The starting design was a 67-residue minibinder with two main helices, and it had no reliably predicted position on its target, an RHS repeat domain-containing protein from Alistipes sp.

Target: MEEVRRNGSVAARYKYLADGTKLEVSDAMGCGFLYFGSLIYSKRGTIYAPESVGFTGGRIVCTSAGSEVLYHVTDYLGSVRVVADQDGRALEKINYYPFGKRWDAADLPISGNRYLFNGKEWQATGAVNLLDYGARMYDPNLGRWFVQDPEYQSANPYAFCYNNPVRFIDPDGKRILVWSDDEKKWYEWRQYFGKWGFYDSHNNLYKGNEEKFQK

Starting binder: SSSRRRLLRDFLSIVMRLAMPLHEKGGSPEEVEELVDEAIREYLENPDDPEEIIKKIEKKYGVKFSQ

Predicted starting complex, target first:
Amino acid sequence: MEEVRRNGSVAARYKYLADGTKLEVSDAMGCGFLYFGSLIYSKRGTIYAPESVGFTGGRIVCTSAGSEVLYHVTDYLGSVRVVADQDGRALEKINYYPFGKRWDAADLPISGNRYLFNGKEWQATGAVNLLDYGARMYDPNLGRWFVQDPEYQSANPYAFCYNNPVRFIDPDGKRILVWSDDEKKWYEWRQYFGKWGFYDSHNNLYKGNEEKFQK
Amino acid sequence: SSSRRRLLRDFLSIVMRLAMPLHEKGGSPEEVEELVDEAIREYLENPDDPEEIIKKIEKKYGVKFSQ
């Protein structure tokens, strides 16, 4: 998707590499971000500067005073529940409805963190207000994958996570995994020797009730 | 506490500046994330000599902190 429209106007434009990797987002004023994986530059017209970079457990973010560490405490779905500073103090606590809409958070300062439900980046540029899963954008207020033009929705999107986002996750907008609470691990819907099923990383078949969610 | 916080910010700024040259020489996004992860781990283990951590990272990834 190379542009998002709101009320008939372009809210933001996206640039991608040939392989689908996000490179840039800009609003109508030319403000936004440039991406190199987890390394992000802020953009304001023709001026850009380092903004943040990810590491296991959080991000280094740039401020006018230098760089700071923000740690992310996540739940089993990968959703960021607490943002903490380098001293371990909670800057923000985040609660979600089951489909990822933010609940009213406690009275903590807003940390500037954009990584939220399922660890996905919230698209605030141009007030797009969607979560970027890579292959698709997700609207947590509707609990559905975003569709820009209903007249052209030839790819009818499935409901988000089989309408059960507490047991299922979609890592990139084109896969679906089921959580095994007994084993504390994920199984992915794919083929193994021509047979569809939920398989772990060792090709073991999940024996739960996943047959209810087959095509 | 003020000087310790400034030292951490200086270290993190240098880590960010090492990530950019790795990107420019064709390093992958995964390599950039590994560089940052390693720098943070090394700092947590031995925060007294961030310059040694920087040299170690520069040698391992073939990058130089520019200025």

All structures and outcomes here were computed rather than measured, so real binding may differ. Each mutant was compared with the template, meaning the best design so far, and every change was in the binder.

The first mutant combined p.Met20Tyr in helix 1, p.Ser28Leu in the connecting loop and p.Val32Lys in helix 2. Bearing these substitutions, the binder was predicted to bind less strongly. Neither design docked convincingly, so contacts could not explain why.

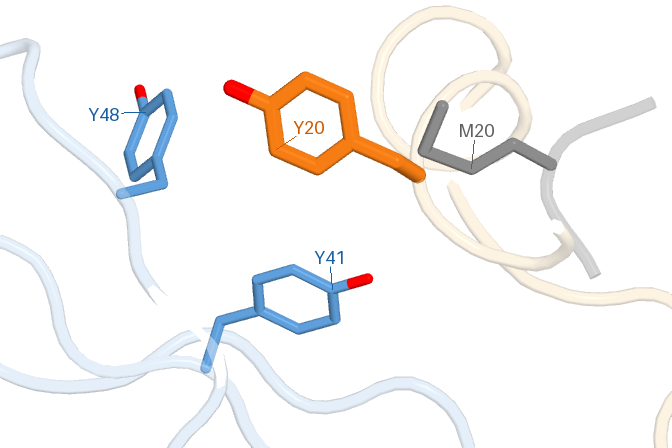
p.Met20Tyr near target Tyr41 and Tyr48, with the old side chain overlaid in gray, the new one in orange and target residues in blue. These views use one predicted model apiece and draw its polar contacts as dashes; the text goes by what most predictions agree on, which may be fewer bonds.

Next came p.Arg9Tyr in helix 1 and p.Ser28Tyr in the loop. When assessed, this binder underperformed the template in the prediction. The two tyrosines left its placement unresolved.

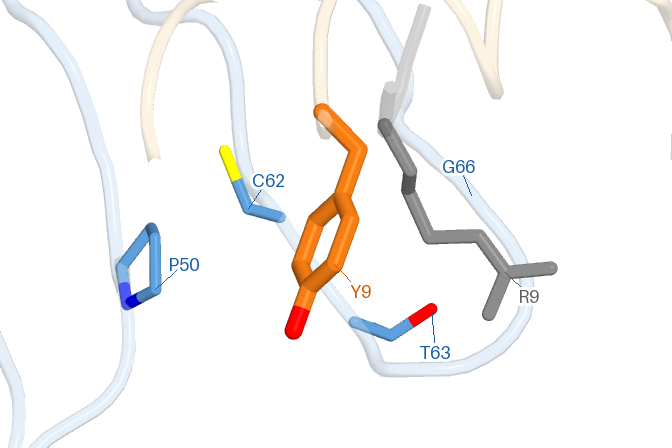
Overlay of p.Arg9Tyr near target Pro50, Cys62 and Thr63.

The changes p.Ala19Phe and p.His23Trp enlarged two side chains a turn apart on helix 1. Predicted affinity diminished versus the template, and again no dependable binding mode emerged.

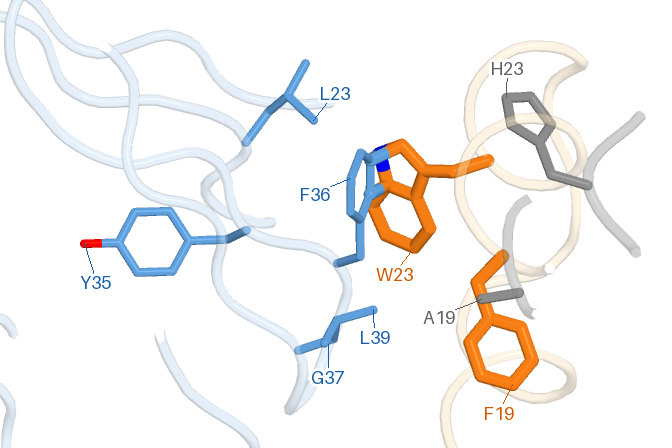
Overlay of p.Ala19Phe and p.His23Trp near target Tyr35, Phe36 and Leu39.

Another mutant paired p.Leu8Gln in helix 1 with p.Pro29Trp at the start of helix 2. Against the template, its computed binding came out worse. Its position was too uncertain to suggest a cause.

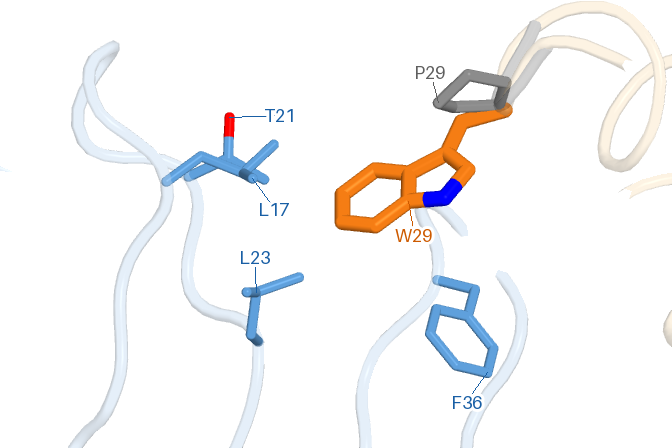
Overlay of p.Pro29Trp near target Leu17, Leu23 and Phe36.

Then came one hydrophobic swap on each helix, p.Met16Leu and p.Ile40Met. The prediction called binding greatly improved, and this became the template. The binder now sat in a defined way across the target's strands, with Leu16 against target Pro50 and Val53, and Met40 against target Phe55 and Ile60. The reshaped side chains probably fitted this nonpolar surface better, though neither could be credited alone.

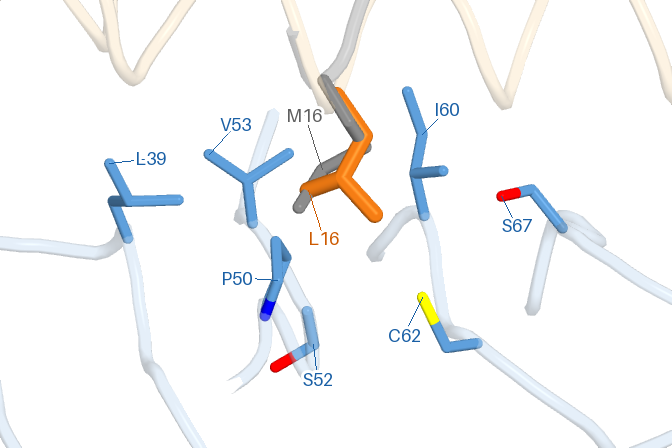
p.Met16Leu among target Pro50, Ser52, Val53 and Ile60.

In helix 2, p.Pro29Ser replaced a proline resting on target Phe36, while p.Asp37Lys replaced an aspartate that touched target Phe55 and hydrogen-bonded to the backbone and side chain of target Thr56. With these substitutions, the binder was expected to bind far less strongly. It no longer had a clear placement, perhaps because lysine's long side chain cannot accept hydrogen bonds and serine offers little to an aromatic ring.

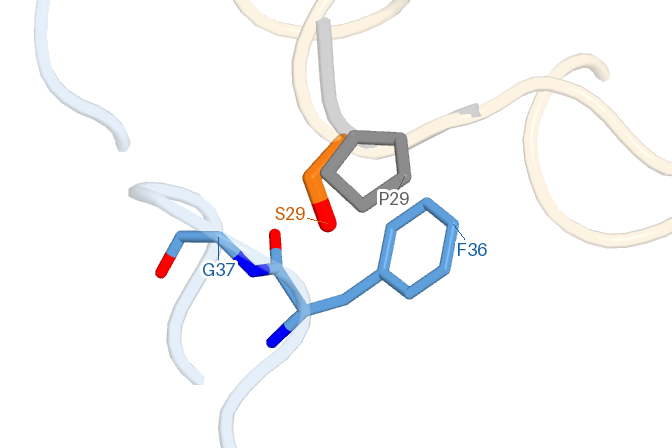
Overlay of p.Pro29Ser beside target Phe36 and Gly37.

The changes p.Leu12Ser, p.Val15Gln and p.Met40Phe altered three residues gathered around target Ile60. Binder Leu12 also touched target Ser67, Glu68 and Val69, and Met40 touched target Phe55. As modelled, the mutant fell far short of the template. No trustworthy arrangement remained. Putting polar groups in a hydrophobic cluster was a plausible cause, as was the rigid phenyl ring.

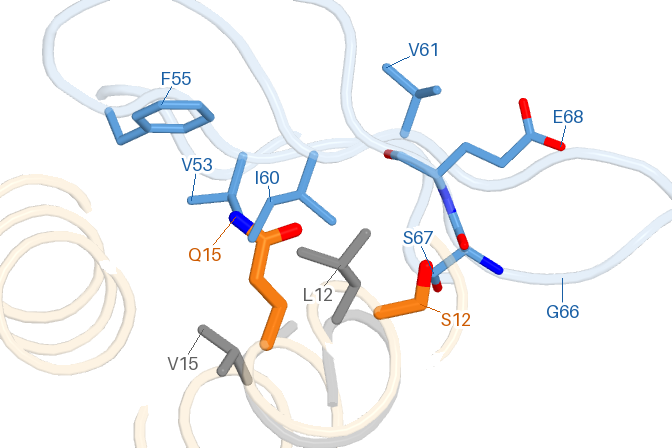
Overlay of p.Leu12Ser and p.Val15Gln near target Ile60, Ser67 and Glu68.

In helix 1, p.Arg9Phe came with p.Leu16Val. The arginine had touched target Ala65 and formed a salt bridge with target Glu68, and the leucine had met target Pro50 and Val53. Expected affinity dropped below the template's. Binder Phe9 lay against target Glu68 with no charge to pair, while Val16 contacted target Ile60 and Cys62 instead. Either the lost salt bridge or valine's shorter reach could have been responsible.

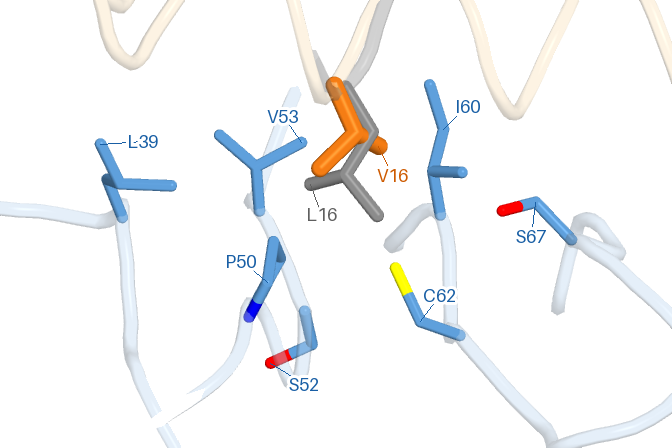
p.Leu16Val among target Pro50, Val53, Ile60 and Cys62.

The trio p.Leu8Phe, p.Leu16Tyr and p.Pro29Leu replaced residues touching, respectively, target Gln86, the target's Pro50 and Val53, and target Phe36. Set against the template, predicted binding was far worse. The docking became uncertain. Tyrosine may have been too bulky for leucine's space, but the three effects could not be separated.

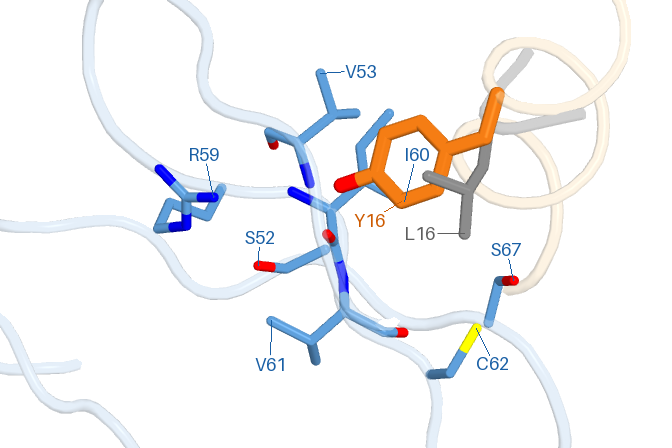
Overlay of p.Leu16Tyr near target Ser52, Val53 and Ile60.

With p.Pro29Tyr and p.Asp37Leu, the residues replaced were again the partners of target Phe36 and of target Phe55 and Thr56. The computed verdict was greatly weakened binding. No settled interface was found. Leucine resembles aspartate in shape but makes no side-chain hydrogen bonds, which may have mattered, as may losing a proline suited to starting a helix.

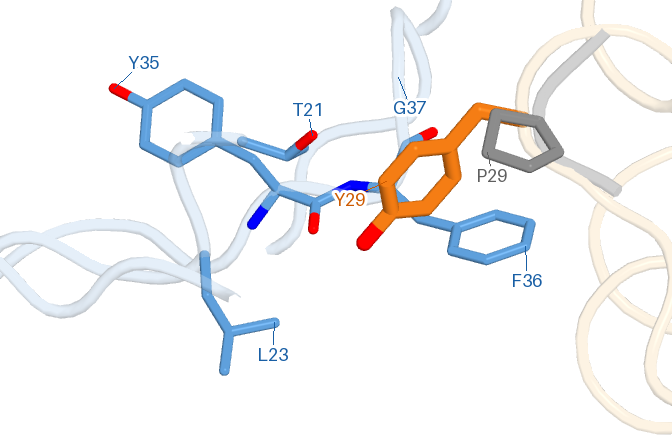
Overlay of p.Pro29Tyr near target Tyr35, Phe36 and Gly37.

Next, p.Leu16Ile altered the residue on target Pro50 and Val53, and p.Asp37Lys the one bonded to target Thr56. Carrying both, the binder was predicted to bind far less strongly. Its position was undefined. Lysine now featured in two large losses, although isoleucine's branching near the backbone might also have fitted poorly.

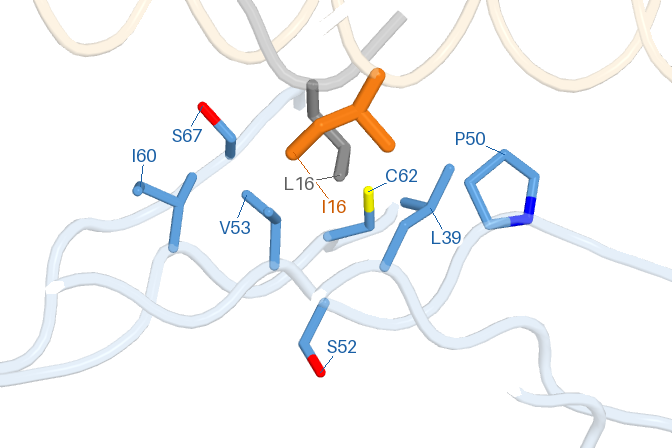
Overlay of p.Leu16Ile among target Pro50, Val53 and Ile60.

The next mutant combined p.Met20Val, p.Ser28Thr and p.Asp37Asn. The methionine had leaned on target Tyr41, the serine had only grazed target Phe36, and the aspartate had engaged target Phe55 and Thr56. On assessment, it was predicted to outperform the template, and all three changes were carried forward.

Binder Val20 reached target Pro50 as well as Tyr41, Thr28 stayed marginal, and Asn37 kept the aspartate's packing and hydrogen bonds. Binder Glu33 lost contact with target Ser38. The gain may have come from valine's added packing, or from a neutral amide being easier to bury than a carboxylate.

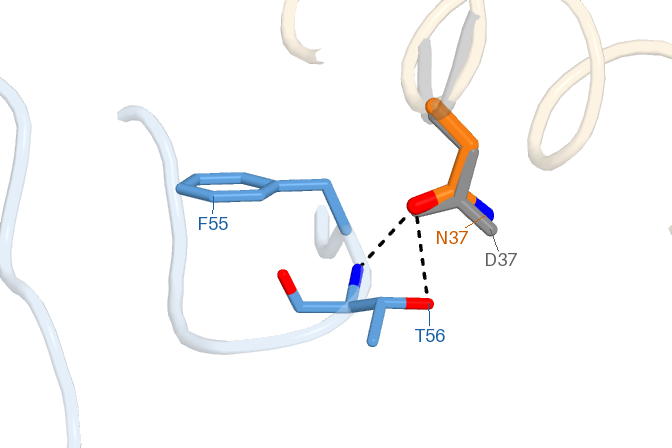
p.Asp37Asn beside target Phe55 and Thr56.

Then p.Leu8Phe, at a residue touching target Gln86, was paired with p.Ser66Thr, at a tail position with no lasting target contact. Predicted affinity improved, making this the template. Binder Phe8 kept target Gln86 and added target Val69, while Thr66 remained unengaged. The larger ring probably extended the hydrophobic interface, although it was never tried alone. Its earlier appearance in a much weaker prediction therefore more likely reflected the accompanying Tyr16 or Leu29.

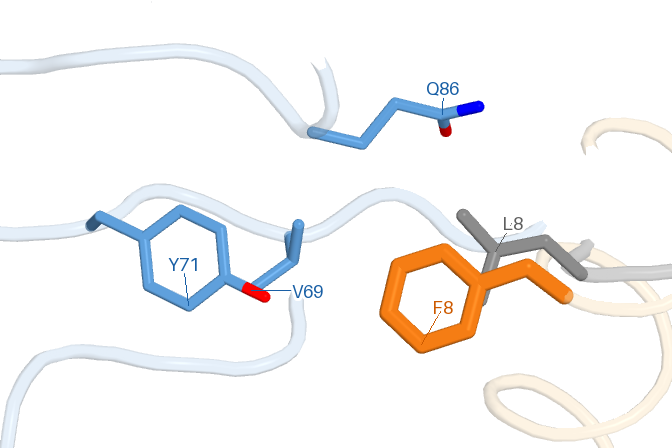
p.Leu8Phe near target Val69, Tyr71 and Gln86.

The changes p.His23Ala and p.Leu44Ala trimmed one side chain on each helix. The histidine had nestled against target Phe36 and Tyr41, hydrogen-bonding to the latter, whereas the leucine had no consistent target partner. Relative to the template, modelled binding was worse. Binder Ala23 still touched target Phe36 but lost target Tyr41 entirely. That was the likeliest cause, though an effect of Ala44 on the binder's fold remained possible.

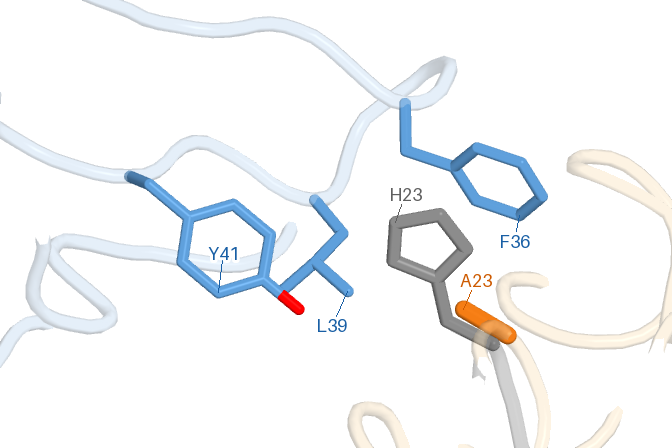
p.His23Ala beside target Phe36, Leu39 and Tyr41.

The pair p.Ser2Leu, near the N-terminus, and p.Glu42Leu, in helix 2, replaced residues that made no regular contact with the target. The prediction called binding essentially unchanged, and the template stayed. Neither leucine engaged the target, which probably explained the lack of benefit, and binder Met40 lost its contact with target Ile60 at no evident cost.

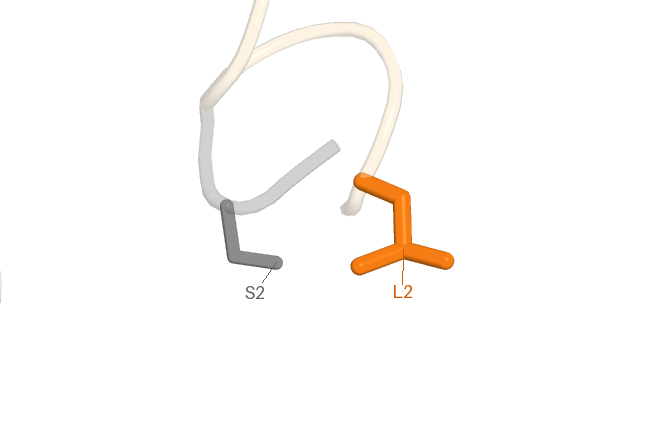
Overlay of p.Ser2Leu, with no target residue near enough to draw.

The best design overall carried p.Leu8Phe, p.Met16Leu, p.Met20Val, p.Ser28Thr, p.Asp37Asn, p.Ile40Met and p.Ser66Thr. It had a confidently modelled interface and was predicted to bind far better than the start.

Best design: SSSRRRLFRDFLSIVLRLAVPLHEKGGTPEEVEELVNEAMREYLENPDDPEEIIKKIEKKYGVKFTQ

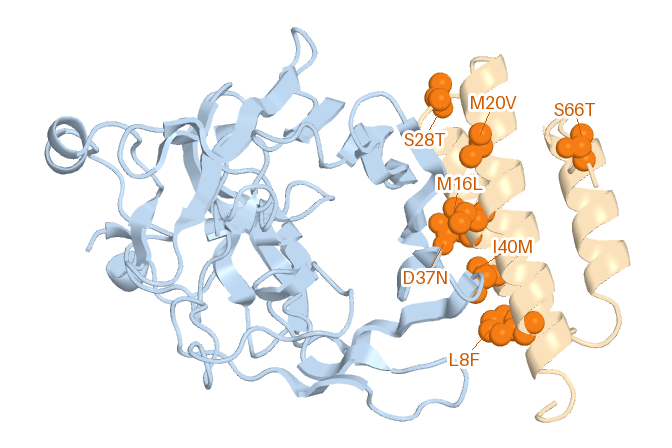
The whole complex, with the target pale blue, the binder pale orange and side chains that differ from the start as orange spheres.

For this target, the predictions favored two helices laying a hydrophobic face across its strands. Binder Leu12, Val15 and Met40 surrounded target Ile60, Leu16 and Val36 covered target Val53, Ala19 and Val32 met target Leu39, and Val20 bridged target Tyr41 and Pro50. The preferred combination had leucine at binder position 16, flexible methionine at 40, an aromatic ring at 8 and proline at 29. Polar contacts completed the site: binder Asn37 hydrogen-bonded to target Thr56, binder His23 to target Tyr41, and binder Arg5 formed a salt bridge with target Asp87 despite the nearby target Arg89.

The predictions disfavored polar residues at binder positions 12 and 15, bulky or beta-branched ones at 16, alanine at 23, replacing Pro29, and lysine or leucine at 37, although each was seen only alongside other changes. Extra hydrophobic residues away from the interface brought no predicted gain.